# Editing a minibinder against a phage gp6-like head-tail connector protein

The target is a phage gp6-like head-tail connector protein.

Target sequence: MVNYNFYRTEYCGDSIEAADFDRLSKRASEQLARYEKIYRVDGDEAARSMAVCAMADALYYFEAAANGGAVTSSSIGSVSSSRQAPEIDVSAKSQNRELYRCASLYMDIYRGCGQC

Starting binder sequence: MSSKELKKKLQESYNRLEEMFENPEEYDFLDIEEEFSYFMKLINKLLEDKEDKEELFELYKKLEEKIDKYDKENGLGFKSPSSVDDFYEFQKNR

The two are predicted to dock like this:
Amino acid sequence: MVNYNFYRTEYCGDSIEAADFDRLSKRASEQLARYEKIYRVDGDEAARSMAVCAMADALYYFEAAANGGAVTSSSIGSVSSSRQAPEIDVSAKSQNRELYRCASLYMDIYRGCGQC
Amino acid sequence: MSSKELKKKLQESYNRLEEMFENPEEYDFLDIEEEFSYFMKLINKLLEDKEDKEELFELYKKLEEKIDKYDKENGLGFKSPSSVDDFYEFQKNR
């Protein structure tokens, strides 16, 4: 199981707080297991852990976008006069495509039956 | 399951894949990939029974053109076999 220390120190993630990480990493691991049933998925344990972290980050961003998101002004001593939520497609199709892309950054995924 | 039953299921899976590719708005990419995985599982079982691998590869090639178009539209970048021998060796290395 990927833990929060790995996320912070090896993956260098900074989006997910400790309280949410186990939930998001579990969902990411479940999706990766789904790929292993569908596809041939190759990679060592470190690559798998990185993939889970990248997918968990993606899930975080989709949850944030679905909840309206927040814009933080960091301009020089003044508050920005406009706030724009990113235009992020939170549909199941878009999430599935992004999660696949994140996993493929670290793991080699080949089409065909996974459990042949 | 008999070779006849496997070939029937293979044809049914092929028909479902064609429908999915013709109606992409109705299906998620993972729905298509799950059906394709099932299709390949049937192919592998028929190869175990020493069925004509040329016939099986021809069915795969008919779908490959549609899958390649789908891959480009979705940026997936999968590797696919390019011949019957490559197709068979690819399945053995899984």

Every structure and binding effect described here is a computational prediction, not a measurement.

## Round 1: F78I

What F78I produces is essentially unaltered predicted binding. The binder's loop residue Phe78 lies against target Tyr39, Tyr100, Ile109, Tyr110 and Arg111, whereas the smaller isoleucine reaches only Tyr100 and Arg111. Gains elsewhere, including a salt bridge from binder Asp31 to target Arg34, may compensate. The starting design remains the parent, the design on which the next edit is made.

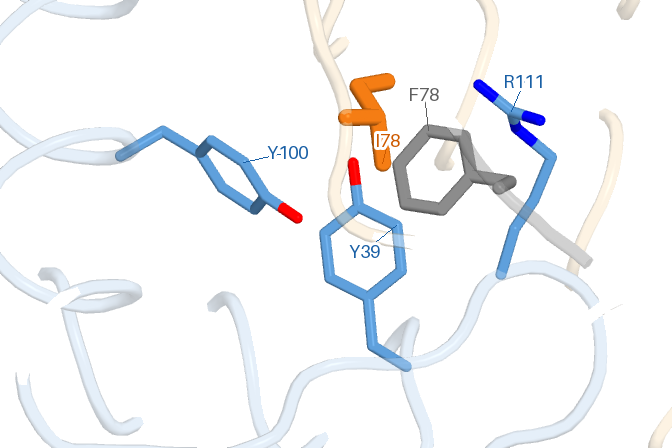
F78I near target Tyr39, Tyr100 and Arg111, with the old binder laid onto the new pose; the old side chain is gray, the new one orange and target residues blue. Here and below, any dashes link polar atoms that lie close in one sampled model; the text follows the consensus of the predictions, so the two can differ.

## Round 2: D71N

Consider D71N. Relative to the parent, predicted affinity is sharply lowered. Asp71, in binder helix 3, forms a salt bridge with target Arg111. Asparagine has nearly the same shape but no charge, and the variant cannot be placed reliably on the target, suggesting that the charge matters. Asp71 stays.

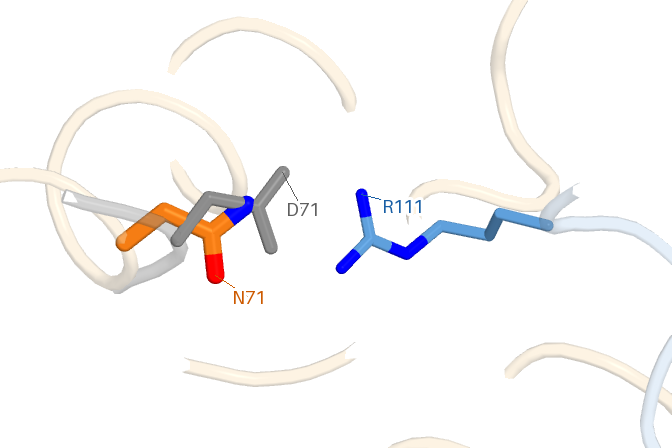
D71N beside target Arg111, with the variant laid onto the parent's pose.

## Round 3: F29Y

Judged against the parent, F29Y confers greatly diminished predicted binding. Phe29, in binder helix 2, nestles against target Asn96, Arg97 and Tyr100; with tyrosine, no dependable binding mode emerges. The added hydroxyl may lack room or a hydrogen-bonding partner. The edit is discarded.

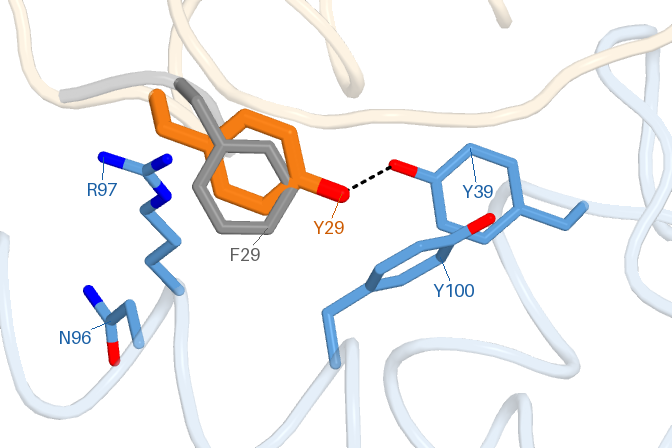
F29Y among target Tyr39, Asn96, Arg97 and Tyr100.

## Round 4: E34D

Engineered into the parent, E34D loosens modelled binding. Glu34, in binder helix 2, makes a salt bridge with target Arg34 and rests against Ile38. Aspartate keeps the charge, yet the binder's placement becomes uncertain. Being one methylene shorter, it plausibly cannot reach these partners as well. Glu34 is retained.

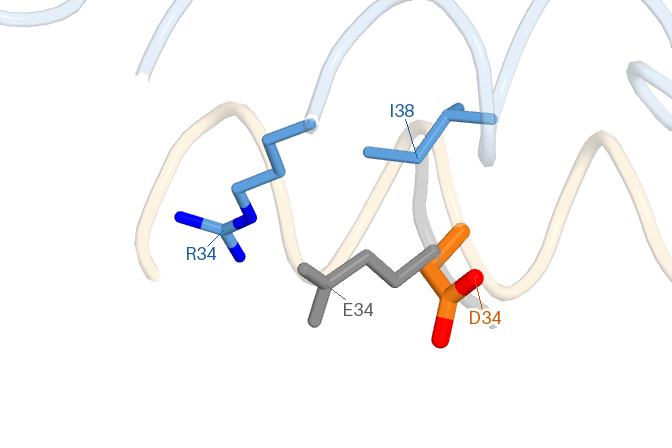
E34D with target Arg34 and Ile38.

## Round 5: K79Y

K79Y counts as a loss for predicted binding. The binder's loop residue Lys79 lies along target Tyr110, but tyrosine finds no lasting contact, and neighbouring binder Phe78 loses touch with target Tyr39 and Tyr100. Replacing a flexible, charged chain with a bulky ring appears to disturb the loop's fit. The parent stands.

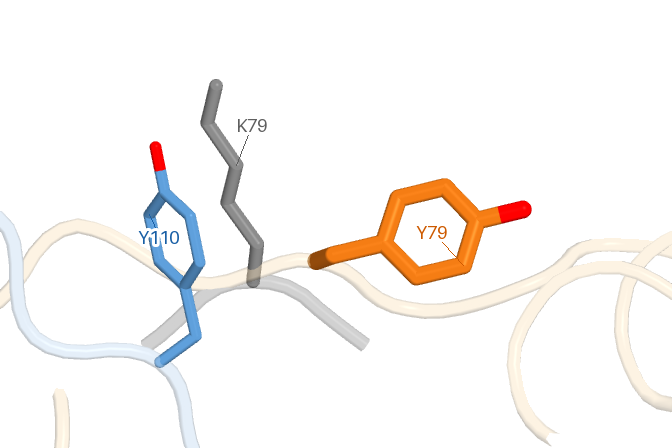
K79Y beside target Tyr110.

## Round 6: F29R

What F29R produces is much weaker computed binding. The binder gives up the phenyl ring that sits against target Asn96, Arg97 and Tyr100, and no convincing complex forms in the model. A positive charge near target Arg97 may be repelled. Together with F29Y, this suggests a preference for a nonpolar ring, and Phe29 stays.

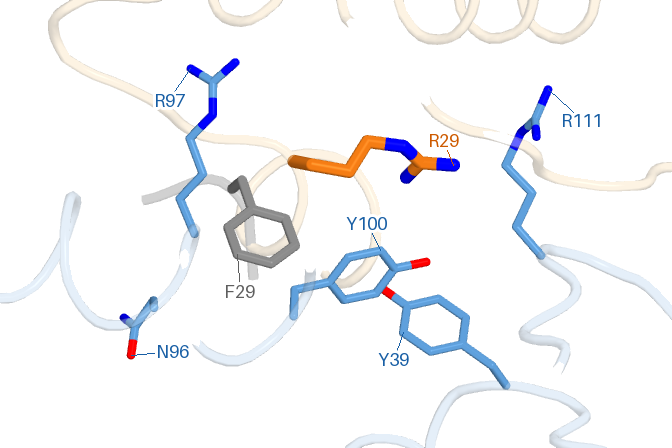
F29R among target Tyr39, Asn96, Arg97, Tyr100 and Arg111.

## Round 7: S37D

Consider S37D. Predicted affinity is neither appreciably raised nor lowered. Ser37, in binder helix 2, touches target Ile38 and hydrogen-bonds to its backbone. Aspartate keeps the packing but not the bond. New contacts may offset this: binder Pro24 makes a backbone hydrogen bond to target Lys93, and binder Phe90 meets target Cys113. The edit is not kept.

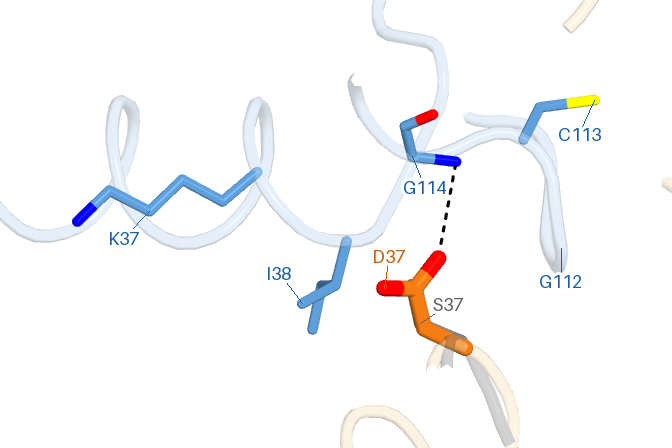
S37D near target Lys37, Ile38 and Gly112 to Gly114.

## Round 8: Y27W

Judged against the parent, Y27W confers no real change in predicted binding. The binder's loop residue Tyr27 only grazes target Lys93, while Trp27 makes a backbone hydrogen bond to it. Such a bond needs no particular side chain, so the larger ring probably adds little. The parent is unchanged.

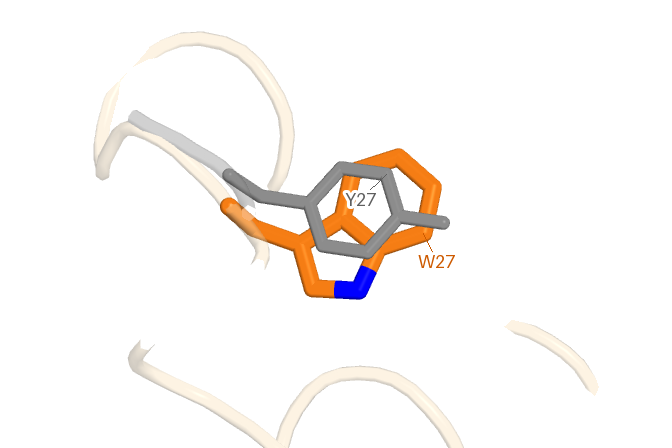
Y27W, with no target residue close enough to be drawn.

## Round 9: S37V

Engineered into the parent, S37V severely loosens predicted binding. Binder Ser37 offers a hydroxyl to the backbone of target Ile38; valine has none, and the model no longer settles on a trustworthy complex. Since aspartate loses that bond harmlessly, the cause may instead be valine's nonpolar, β-branched side chain, a shape that helices accommodate poorly. The edit is dropped.

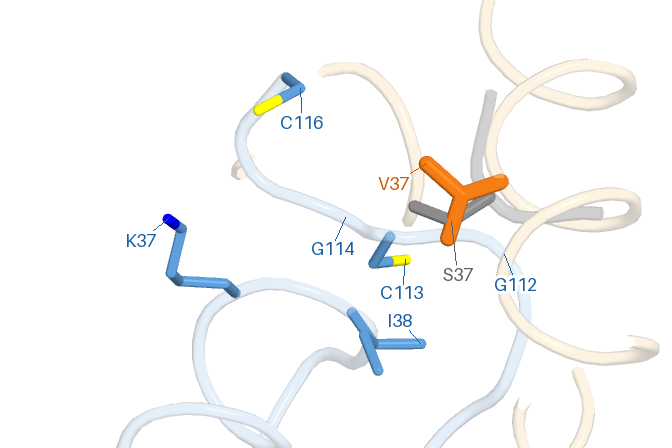
S37V near target Lys37, Ile38, Cys113 and Cys116.

## Round 10: D28H

D28H amounts to a heavy loss for predicted binding. Asp28, in a binder loop, leans on target Lys93 and hydrogen-bonds to Asn96. With histidine, the binder's position is left in doubt. A compact carboxylate presumably suits the nearby lysine and amide better than a larger, mostly neutral ring. Asp28 stays.

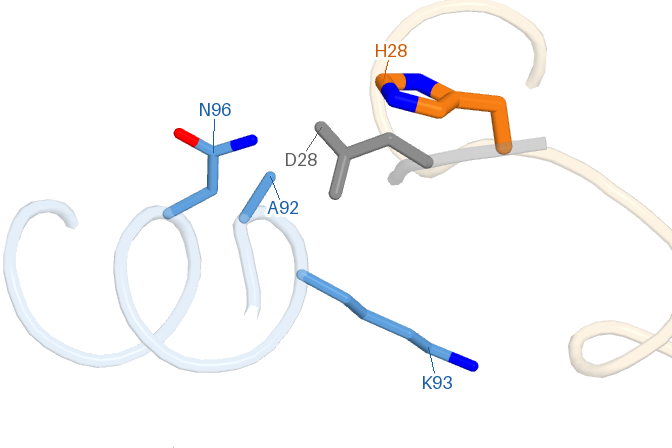
D28H with target Ala92, Lys93 and Asn96.

## Round 11: S37A

What S37A produces is weaker predicted binding. Binder Ala37 still touches target Ile38, but lacks serine's hydrogen bond to that residue's backbone, and nothing is gained elsewhere. Alanine suits helices well, so an uncompensated polar contact is the likelier explanation. Serine is retained.

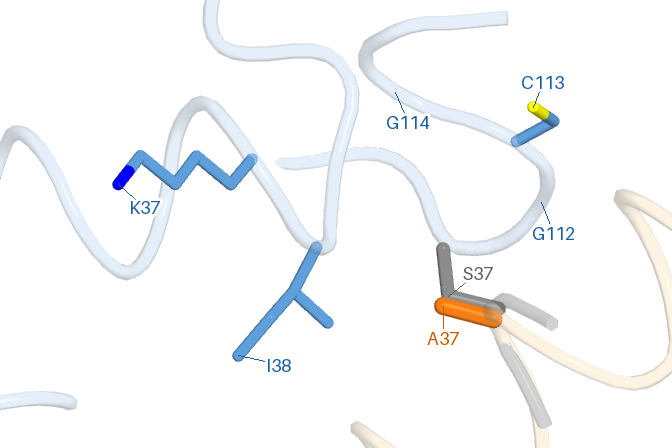
S37A near target Lys37, Ile38 and Gly112 to Gly114.

## Round 12: S37Y

Consider S37Y. Relative to the parent, expected affinity is about level. Binder Tyr37 loses the hydrogen bond to target Ile38 but still lies against it, and extends to target Cys113 and Cys116. The wider packing may repay the lost bond, and size alone seems no obstacle here. The edit is not carried forward.

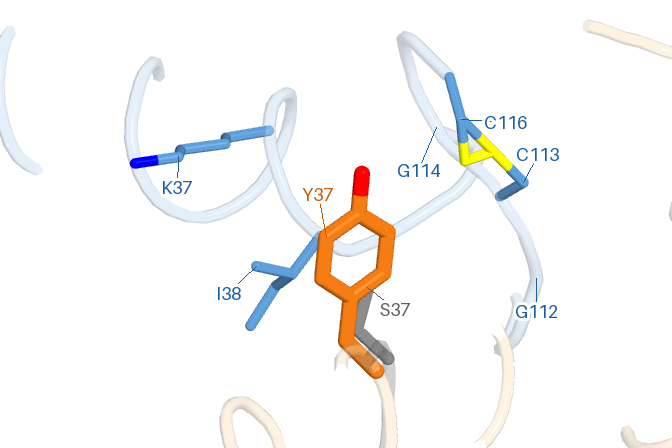
S37Y near target Lys37, Ile38, Cys113 and Cys116.

## Round 13: E33H

Judged against the parent, E33H confers improved predicted binding. Glu33, in binder helix 2, touches target Tyr39 and forms a salt bridge with Arg111. Histidine lies against both and hydrogen-bonds to Tyr39, while binder Glu64 takes up a salt bridge with target Arg111. Binder Leu30 also reaches target Tyr39, and binder Gly77 gains a backbone hydrogen bond to target Tyr100.

The likely advantage is that a ring able both to pack and to hydrogen-bond engages the tyrosine, while the arginine still has acidic partners. This variant becomes the parent.

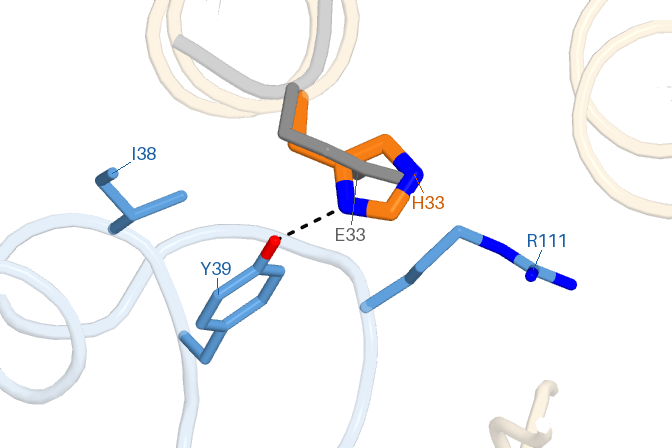
E33H with target Ile38, Tyr39 and Arg111.

## Round 14: G77N

Engineered into the new parent, G77N tightens modelled binding. This binder loop position makes the same backbone hydrogen bond to target Tyr100 before and after, and binder Ser37 loses its bond to target Ile38, so the contacts do not explain the gain. One possibility is that replacing flexible glycine steadies the loop. G77N joins E33H in the parent.

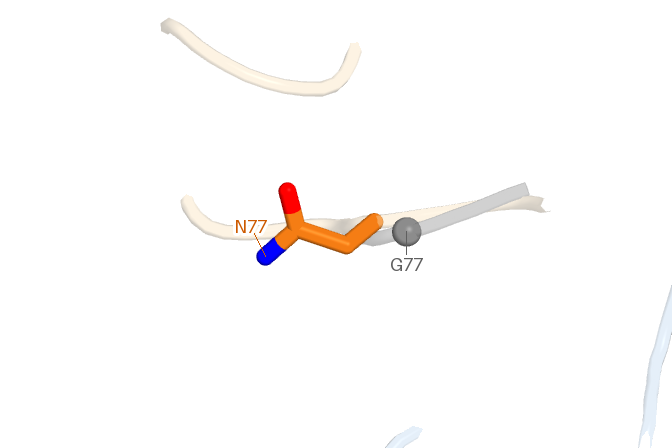
G77N, with no target residue near enough to be shown.

## Round 15: R94A

R94A is roughly neutral for predicted binding. In the current parent, the binder's terminal Arg94 touches target Arg40 and Cys116 and hydrogen-bonds to the backbone of Gly114. Alanine holds no persistent contact, although binder Ser37 regains its bond to target Ile38. Chain ends are often mobile, so their contacts may be worth little. Arg94 stays.

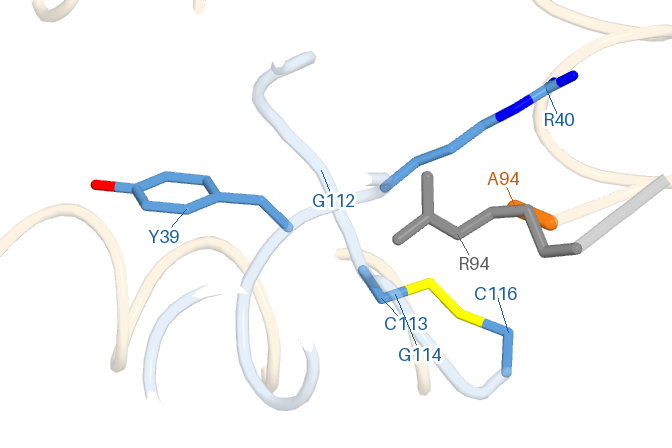
R94A near target Tyr39, Arg40, Gly114 and Cys116.

## Round 16: F78I

What F78I produces in the current parent is tighter predicted binding. Binder Phe78 contacts target Tyr39, Tyr100, Ile109 and Arg111; isoleucine exchanges Tyr100 for Tyr110 and keeps the rest. Hydrogen bonds appear from binder Asn77 and Ser37 to the backbones of target Ser104 and Ile38, respectively, and from the backbone of binder Asn74 to target Arg97. Binder His33 and Phe90 give up some packing.

The same edit is neutral in round 1, so its value depends on context. With His33 and Asn77 present, the smaller hydrophobic side chain may let the loop seat better, though their separate roles are untested. The edit is kept.

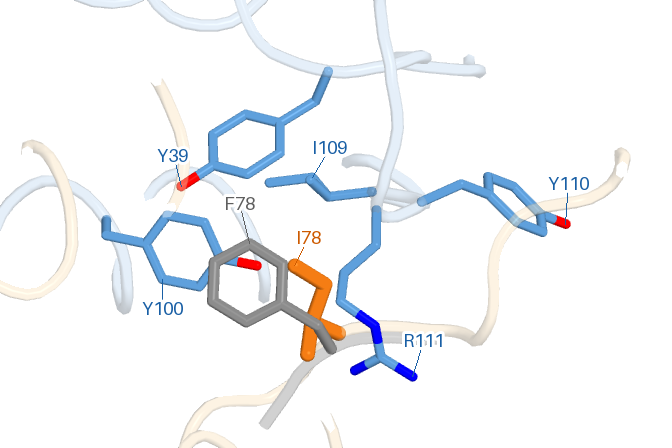
F78I among target Tyr39, Tyr100, Ile109, Tyr110 and Arg111.

## The resulting design

The best design combines E33H, G77N and F78I. It is predicted to bind far better than the starting design, and its interface is modelled with confidence.

Final binder sequence: MSSKELKKKLQESYNRLEEMFENPEEYDFLDIHEEFSYFMKLINKLLEDKEDKEELFELYKKLEEKIDKYDKENGLNIKSPSSVDDFYEFQKNR

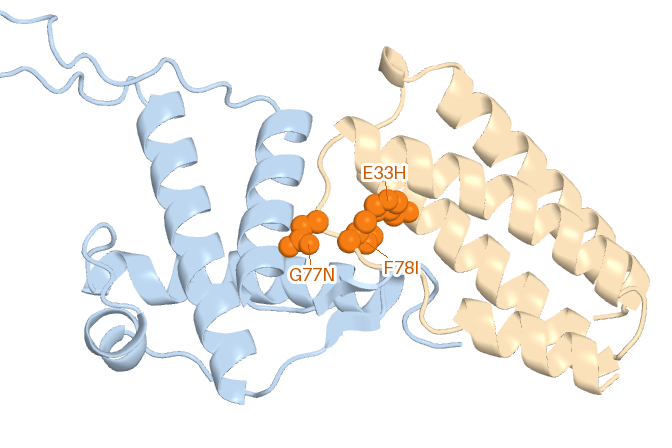
The final complex, with the target pale blue, the binder pale orange and side chains that differ from the start as orange spheres.

## What this target wants from a binder

The predictions favor acidic side chains facing the target's basic ones. Binder Glu64, Asp68 and Asp71 pair with target Arg111, binder Glu34 reaches target Arg34, and binder Asp28 sits by target Lys93 and Asn96. Charge and reach both appear to matter, since D71N, E34D and D28H are all disfavored.

For packing, they favor phenylalanine at binder position 29, against target Asn96, Arg97 and Tyr100, with tyrosine and arginine to be avoided. At binder position 33, histidine is preferred to glutamate beside target Tyr39. Binder position 37, facing target Ile38, accepts serine, aspartate or tyrosine, each bearing a polar group, whereas alanine and especially valine fare worse.

In the binder's loop, the predictions favor asparagine over glycine at position 77 and, once His33 and Asn77 are in place, isoleucine over phenylalanine at 78. They favor lysine over tyrosine at 79, where the final model shows a salt bridge to target Asp108 and backbone pairing with target Ile109 and Arg111.